The target is a LexA repressor DNA-binding domain-containing protein from Streptomyces.

Target sequence: MSQRPSERQVQIMRALRTWIADHGKGPSVRQLGGLVGLCSTGSVAYQLDRLEAQGLISRSDRPWRSVRLGS

Starting nanobody, numbered sequentially: QVQLVESGGGSVQPGESLRLSCQASGRISNLVEMAWYRQAPGKQRELVARIDLEGETNYGDSAWGRFTISRDNTRNTVYLQMTSLNVEDTAVYYCNGAKFRLGGTFSLEPYWGRGTQVTVSS

The two are predicted to dock like this:
Amino acid sequence: MSQRPSERQVQIMRALRTWIADHGKGPSVRQLGGLVGLCSTGSVAYQLDRLEAQGLISRSDRPWRSVRLGS
Amino acid sequence: QVQLVESGGGSVQPGESLRLSCQASGRISNLVEMAWYRQAPGKQRELVARIDLEGETNYGDSAWGRFTISRDNTRNTVYLQMTSLNVEDTAVYYCNGAKFRLGGTFSLEPYWGRGTQVTVSS
Repeated sequence: MSQRPSERQVQIMRALRTWIADHGKGPSVRQLGGLVGLCSTGSVAYQLDRLEAQGLISRSDRPWRSVRLGS
Repeated sequence: QVQLVESGGGSVQPGESLRLSCQASGRISNLVEMAWYRQAPGKQRELVARIDLEGETNYGDSAWGRFTISRDNTRNTVYLQMTSLNVEDTAVYYCNGAKFRLGGTFSLEPYWGRGTQVTVSS
């Protein structure tokens, strides 16, 4: 079944695109939380888990593990 | 991993139209934006058209007013309708898609097709 991003997911993705356009690089997770009004890292992590589950972002892995770039 | 395959290229005469298609192996609804780029011999690759998740479009100077980008999520396809073609539009046209990636910070992860040749000659 086709899935559309939720309004919240669209807000997050637009904020990311705007930030990257303005700064030439992406924000950190903490910067994103501040940008979209999520007050805690837990709230941001929850939204990111949902985005990843919907296929709207990919993750290079957790910050405690190596990132597999170029593989 | 997303694979993009272009089709619809070919040889046409000036003033004619072509429609390019780009088929994705994954769902294009998962891509934050899709775009067409082109590269003529001896020139740098340039943006032709871009379309985001919500259908908002942007066009490069060379394409404005003549080309239209659209996407069809049910067919998993992005299109470039080209009209009023001239010899300067001769190039390899590349499909591009982008998906957000989180590492230490967010970034856009690009995916590129192999390209399709468009040749405009009298």

All structures and binding outcomes here are computed predictions, untested by experiment.

## L53Y and L108I

In the nanobody's CDR2, L53 rests against target M13, while L108 in CDR3 meets target I20. Mutating both is expected to reduce affinity. No reliable pose emerges, so the contacts cannot tell us which mutation is responsible.

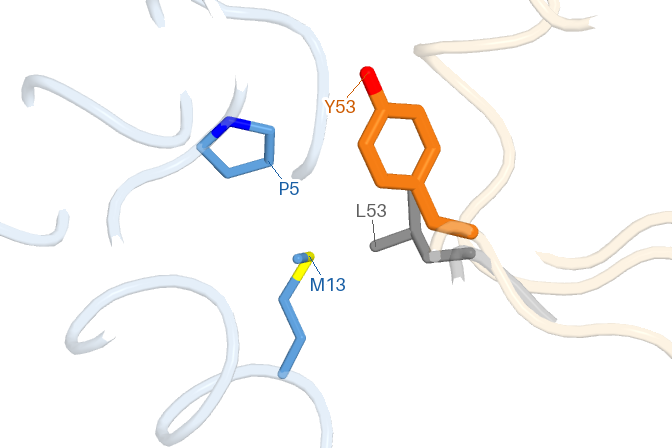
L53Y near target P5 and M13, with the old side chain gray, the new one orange and target residues blue. In every panel, a dashed line is a polar contact in that particular model; only those that persist from model to model count as bonds in the text.

## I28N, F100L and P110S

Binder I28 and P110 make no lasting target contact. F100, in CDR3, packs against target M13, L16, R17, I20 and I57, and its backbone hydrogen-bonds to target S58. The modelled interface deteriorates, leaving no dependable pose. Losing the well-surrounded aromatic ring is a plausible cause.

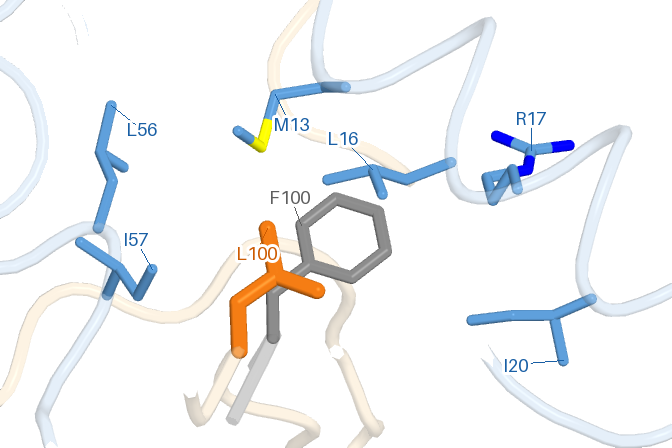
F100L among target M13, L16, R17, I20 and I57.

## N30R and L102S

N30 in CDR1 lies against target G55. L102 in CDR3 touches target V29 and forms backbone hydrogen bonds with target S58 and S60. This variant is expected to reduce affinity sharply. Its pose is uncertain, but serine may be too small and polar to replace leucine beside the valine.

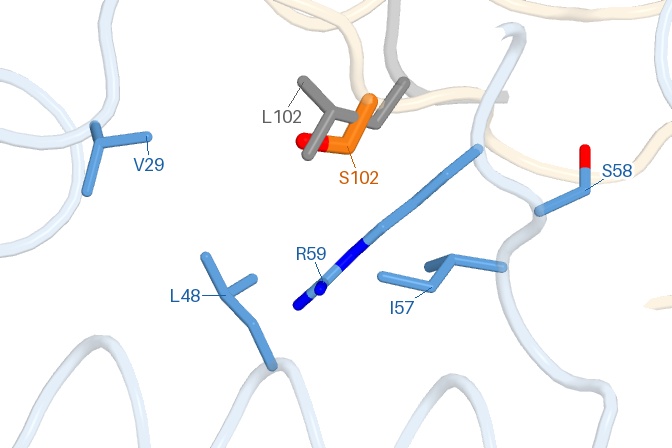
L102S near target V29, I57 and S58.

## D52T, L53I and G104S

Binder D52 forms a salt bridge with target R17, L53 contacts target M13, and G104 only grazes target S28. Together, these mutations are expected to enhance affinity, and the variant becomes the parent sequence.

T52 packs against R17, I53 reaches target P5 as well as M13, and S104 remains peripheral. Binder V32 gains a backbone hydrogen bond to R17 and contact with target L56, although K99 and F100 lose some contacts. The compact, branched CDR2 side chains may seat this face better.

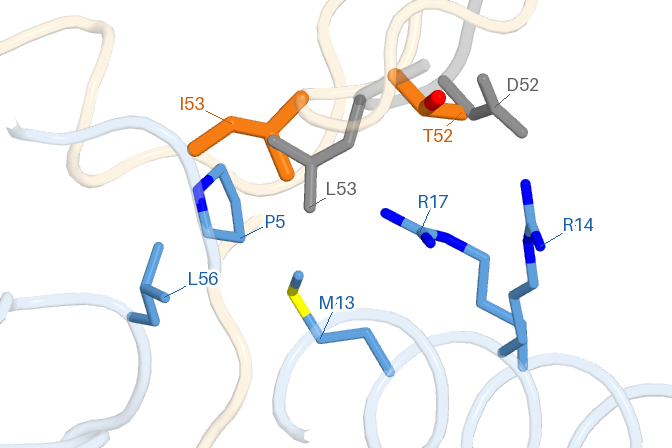
L53I and D52T beside target P5, M13 and R17.

## V32S and T52S

In the new parent sequence, V32 of CDR1 packs on target M13 and L56, and both it and T52 contact target R17. With two serines, the modelled interface deteriorates. S32 merely brushes M13, S52 hardly reaches R17, and binder E33 loses its salt bridge to that arginine. Serine probably offers too little nonpolar surface here.

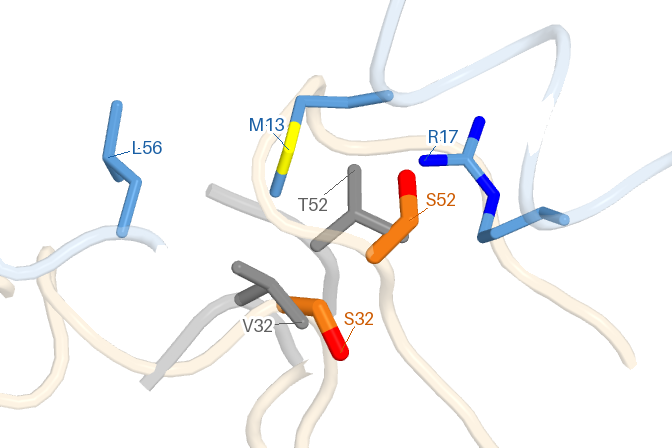
V32S and T52S near target M13, R17 and L56.

## T52V, I53V and R101K

Binder T52 leans on target R17, I53 covers target P5 and M13, and R101 skims the target loop from I57 to S60. Predicted affinity is essentially unchanged, so the parent sequence stays. V52 keeps the R17 contact, V53 trades P5 for target L56, and K101 remains loosely engaged. Since valine resembles threonine in shape, the hydroxyl at 52 may be dispensable.

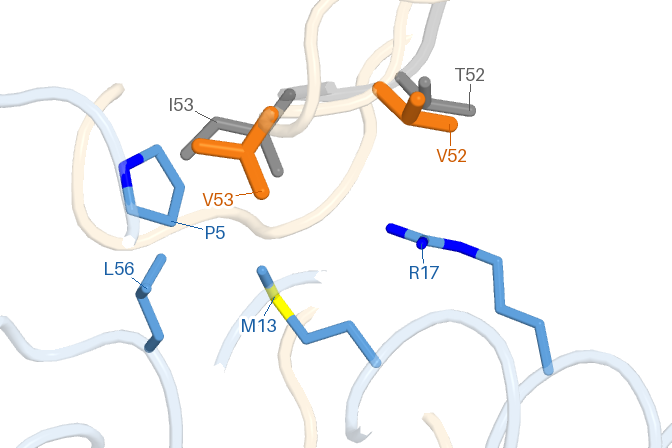
I53V and T52V with target P5, M13, R17 and L56.

## F100L and L108D

Binder F100 now contacts target M13, L16 and I57, while L108 still meets target I20. The modelled interface deteriorates severely, with no trustworthy pose. Shrinking the ring and placing a charge beside isoleucine could each disrupt hydrophobic packing.

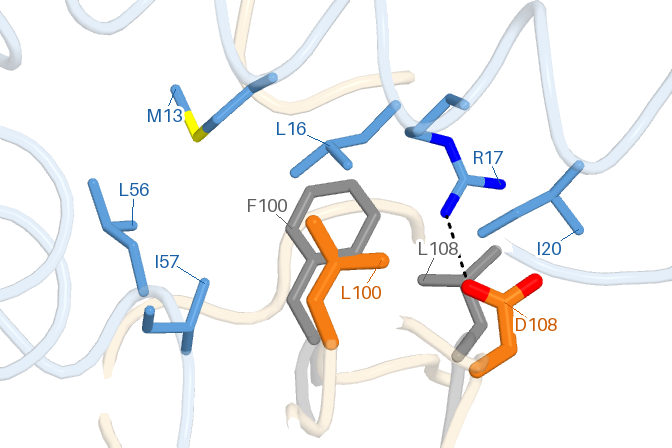
F100L and L108D near target M13, L16, I20 and I57.

## E54Y, R101S and F106W

Binder E54 touches target V10 and M13 and forms a salt bridge with target R17. R101 makes only glancing contacts. F106, in CDR3, nestles among target L16, P27, S28, V29, L32, L48 and I57, with backbone hydrogen bonds to target G26 and P27.

The combination is expected to reduce affinity greatly. No convincing pose results, but tryptophan may overfill the pocket, and tyrosine cannot preserve the salt bridge.

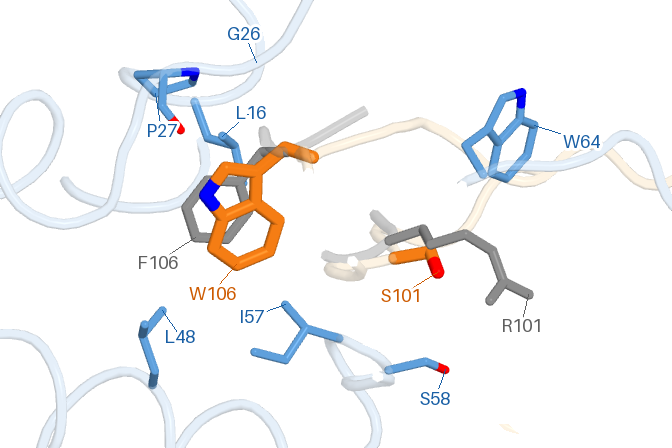
F106W and R101S with target L16, P27, L48 and S58.

## F100L and F106L

These two binder phenylalanines share target L16 and I57, with F100 also covering target M13 and F106 reaching target L32 and L48. Replacing both makes the modelled interface deteriorate badly, and the pose becomes uncertain. Leucine is also hydrophobic, which suggests that ring size or shape matters in at least one position.

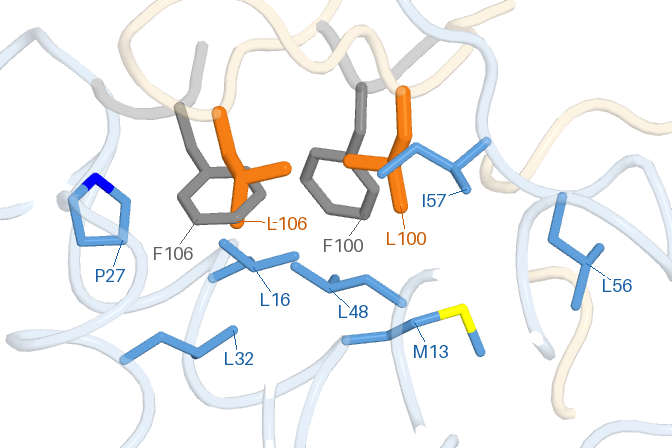
F106L and F100L amid target M13, L16, L32, L48 and I57.

## V32S, T52Q and L102P

Binder V32 and T52 both contact target R17. L102 packs on target V29 and I57 and pairs its backbone with target S58 and S60. This variant is expected to reduce affinity substantially.

Q52 gains a hydrogen bond to R17, but S32 makes only faint contact. P102 touches target I57, S60 and W64 while losing V29 and both backbone bonds. Proline has no amide hydrogen and restricts the backbone, which likely spoils the pairing.

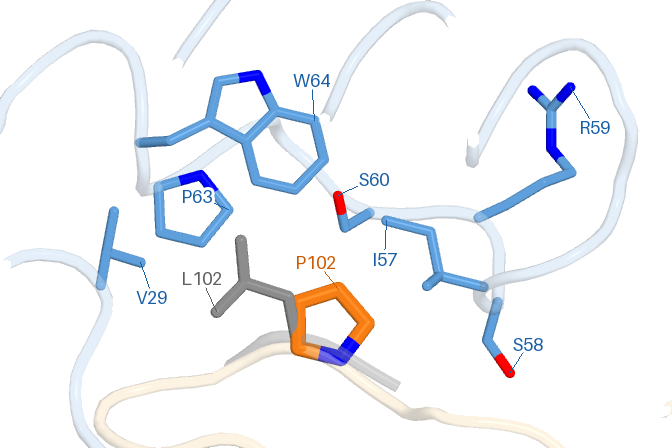
L102P beside target V29, S58, S60 and W64.

## S29A, T52F and I53Y

Binder S29 grazes target L56, T52 rests on target R17, and I53 meets target P5 and M13. Here the modelled interface deteriorates. F52 and Y53 retain R17 and M13, but the P5 contact and binder V32's hydrogen bond to R17 disappear, and A29 has no stable contact. The two rings may be too bulky for a close fit against this helix.

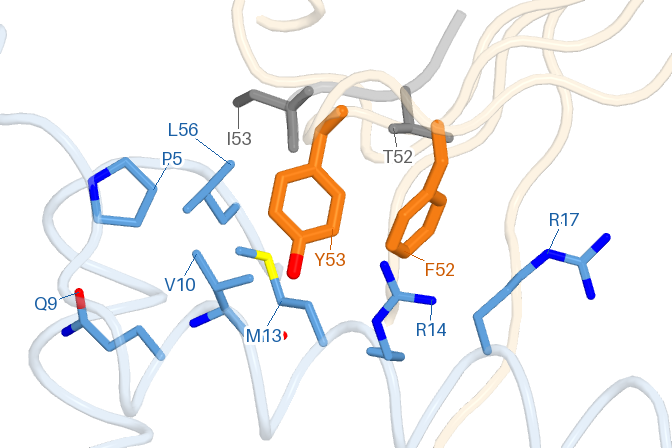
I53Y and T52F near target P5, M13 and R17.

## T52D, I53Y and L108I

Binder T52, I53 and L108 contact target R17, P5 with M13, and I20, respectively. Mutating all three is expected to reduce affinity markedly, and no reliable pose is found. Every variant with Y53 has fared worse than its parent sequence, though always alongside other mutations.

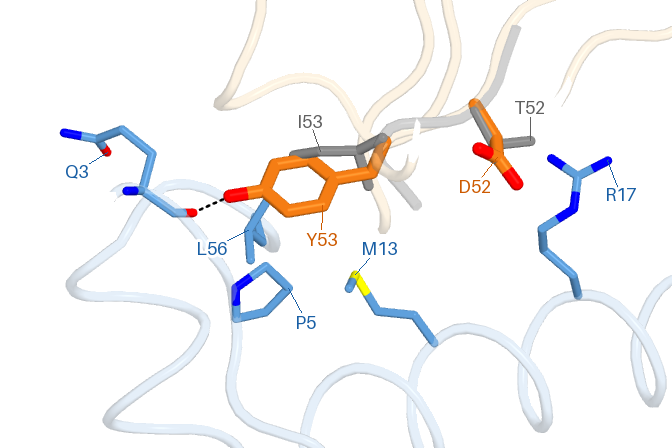
I53Y and T52D with target P5, M13 and R17.

## R101N and F106L

Binder R101 skirts the target loop around S58, whereas F106 sits in the pocket lined by target L16, L32 and L48. The modelled interface deteriorates sharply. Without a dependable pose the cause is unclear, but leucine may underfill that pocket.

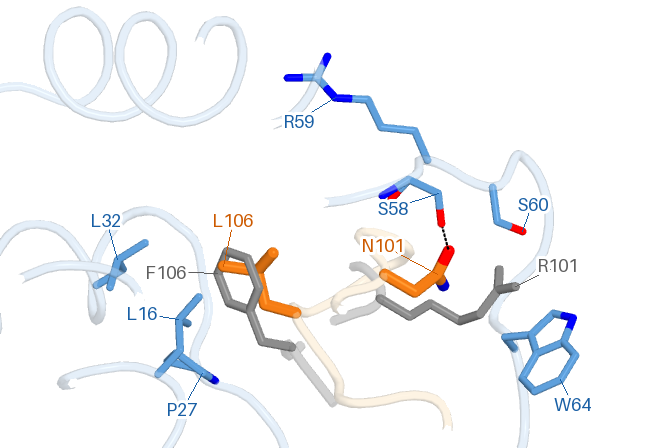
F106L and R101N near target L16, L32, S58 and S60.

## N30S and F100Y

Binder N30 touches target G55, and F100 lies against target M13, L16 and I57. These mutations are expected to reduce affinity considerably. Yet S30 keeps its contact, and Y100 adds both target I20 and a hydrogen bond to the M13 backbone. The contacts do not explain the loss, although burying a hydroxyl among nonpolar residues could be costly.

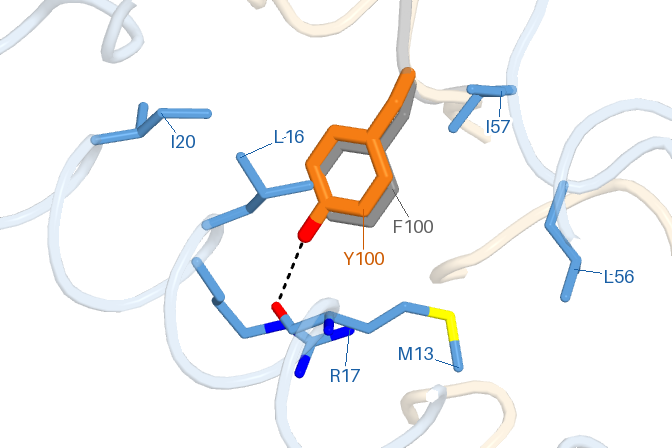
F100Y among target M13, L16, I20 and I57.

## R101I and G103P

Binder R101 and G103 both brush target S60, flanking the backbone-paired L102. The modelled interface deteriorates greatly, with no credible pose. Swapping flexible glycine for proline may distort CDR3, though the isoleucine could also contribute.

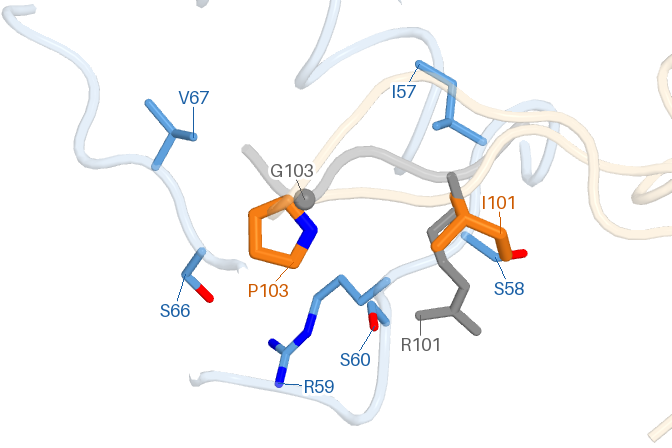
R101I and G103P along target I57, S58, R59 and S60.

## N30L and R101T

Binder N30 rests on target G55, and R101 lightly touches target I57 through S60. This pair is expected to enhance affinity, and both mutations are kept.

L30 retains the G55 contact and adds a backbone hydrogen bond to it, while T101 packs against S60. Binder S29, E33 and I53 gain packing with target G55, R17 and L56, respectively. Both loops may settle closer to the target, but neither mutation can be credited alone.

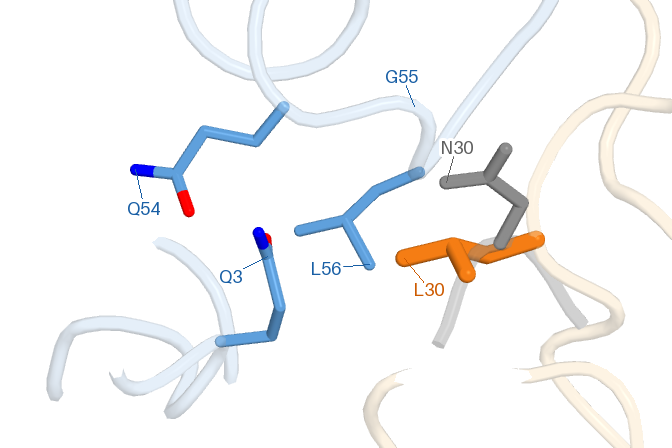
N30L beside target Q54, G55 and L56.

## What the predictions favor

The best design carries N30L, D52T, L53I, R101T and G104S. Its modelled interface is much better than the starting one, although confidence in it is moderate.

Final sequence: QVQLVESGGGSVQPGESLRLSCQASGRISLLVEMAWYRQAPGKQRELVARITIEGETNYGDSAWGRFTISRDNTRNTVYLQMTSLNVEDTAVYYCNGAKFTLGSTFSLEPYWGRGTQVTVSS

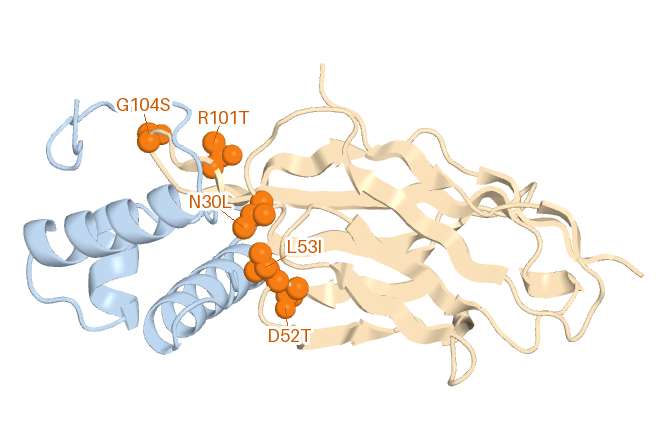
The final complex, with the target pale blue, the binder pale orange and the mutated side chains as orange spheres.

The predictions favor a hydrophobic CDR3: F100 against target M13, L16 and I57, F106 in the pocket of target L16, L32 and L48, and leucines at 102 and 108 against target V29 and I20. Backbone hydrogen bonds from this loop to target G26, P27, S58 and S60 appear worth preserving.

Around target M13, R17 and L56, the models prefer compact, branched side chains at binder positions 32, 52 and 53, with binder E33, E54 and E56 balancing target R14 and R17. Binder L30 and T101 together suit the target loop from G55 to S60.

The changes to avoid, all judged in combination, are replacing either phenylalanine, aromatics at 52 or 53, serine at 32, proline at 102 or 103, and giving up leucine at 102 or 108.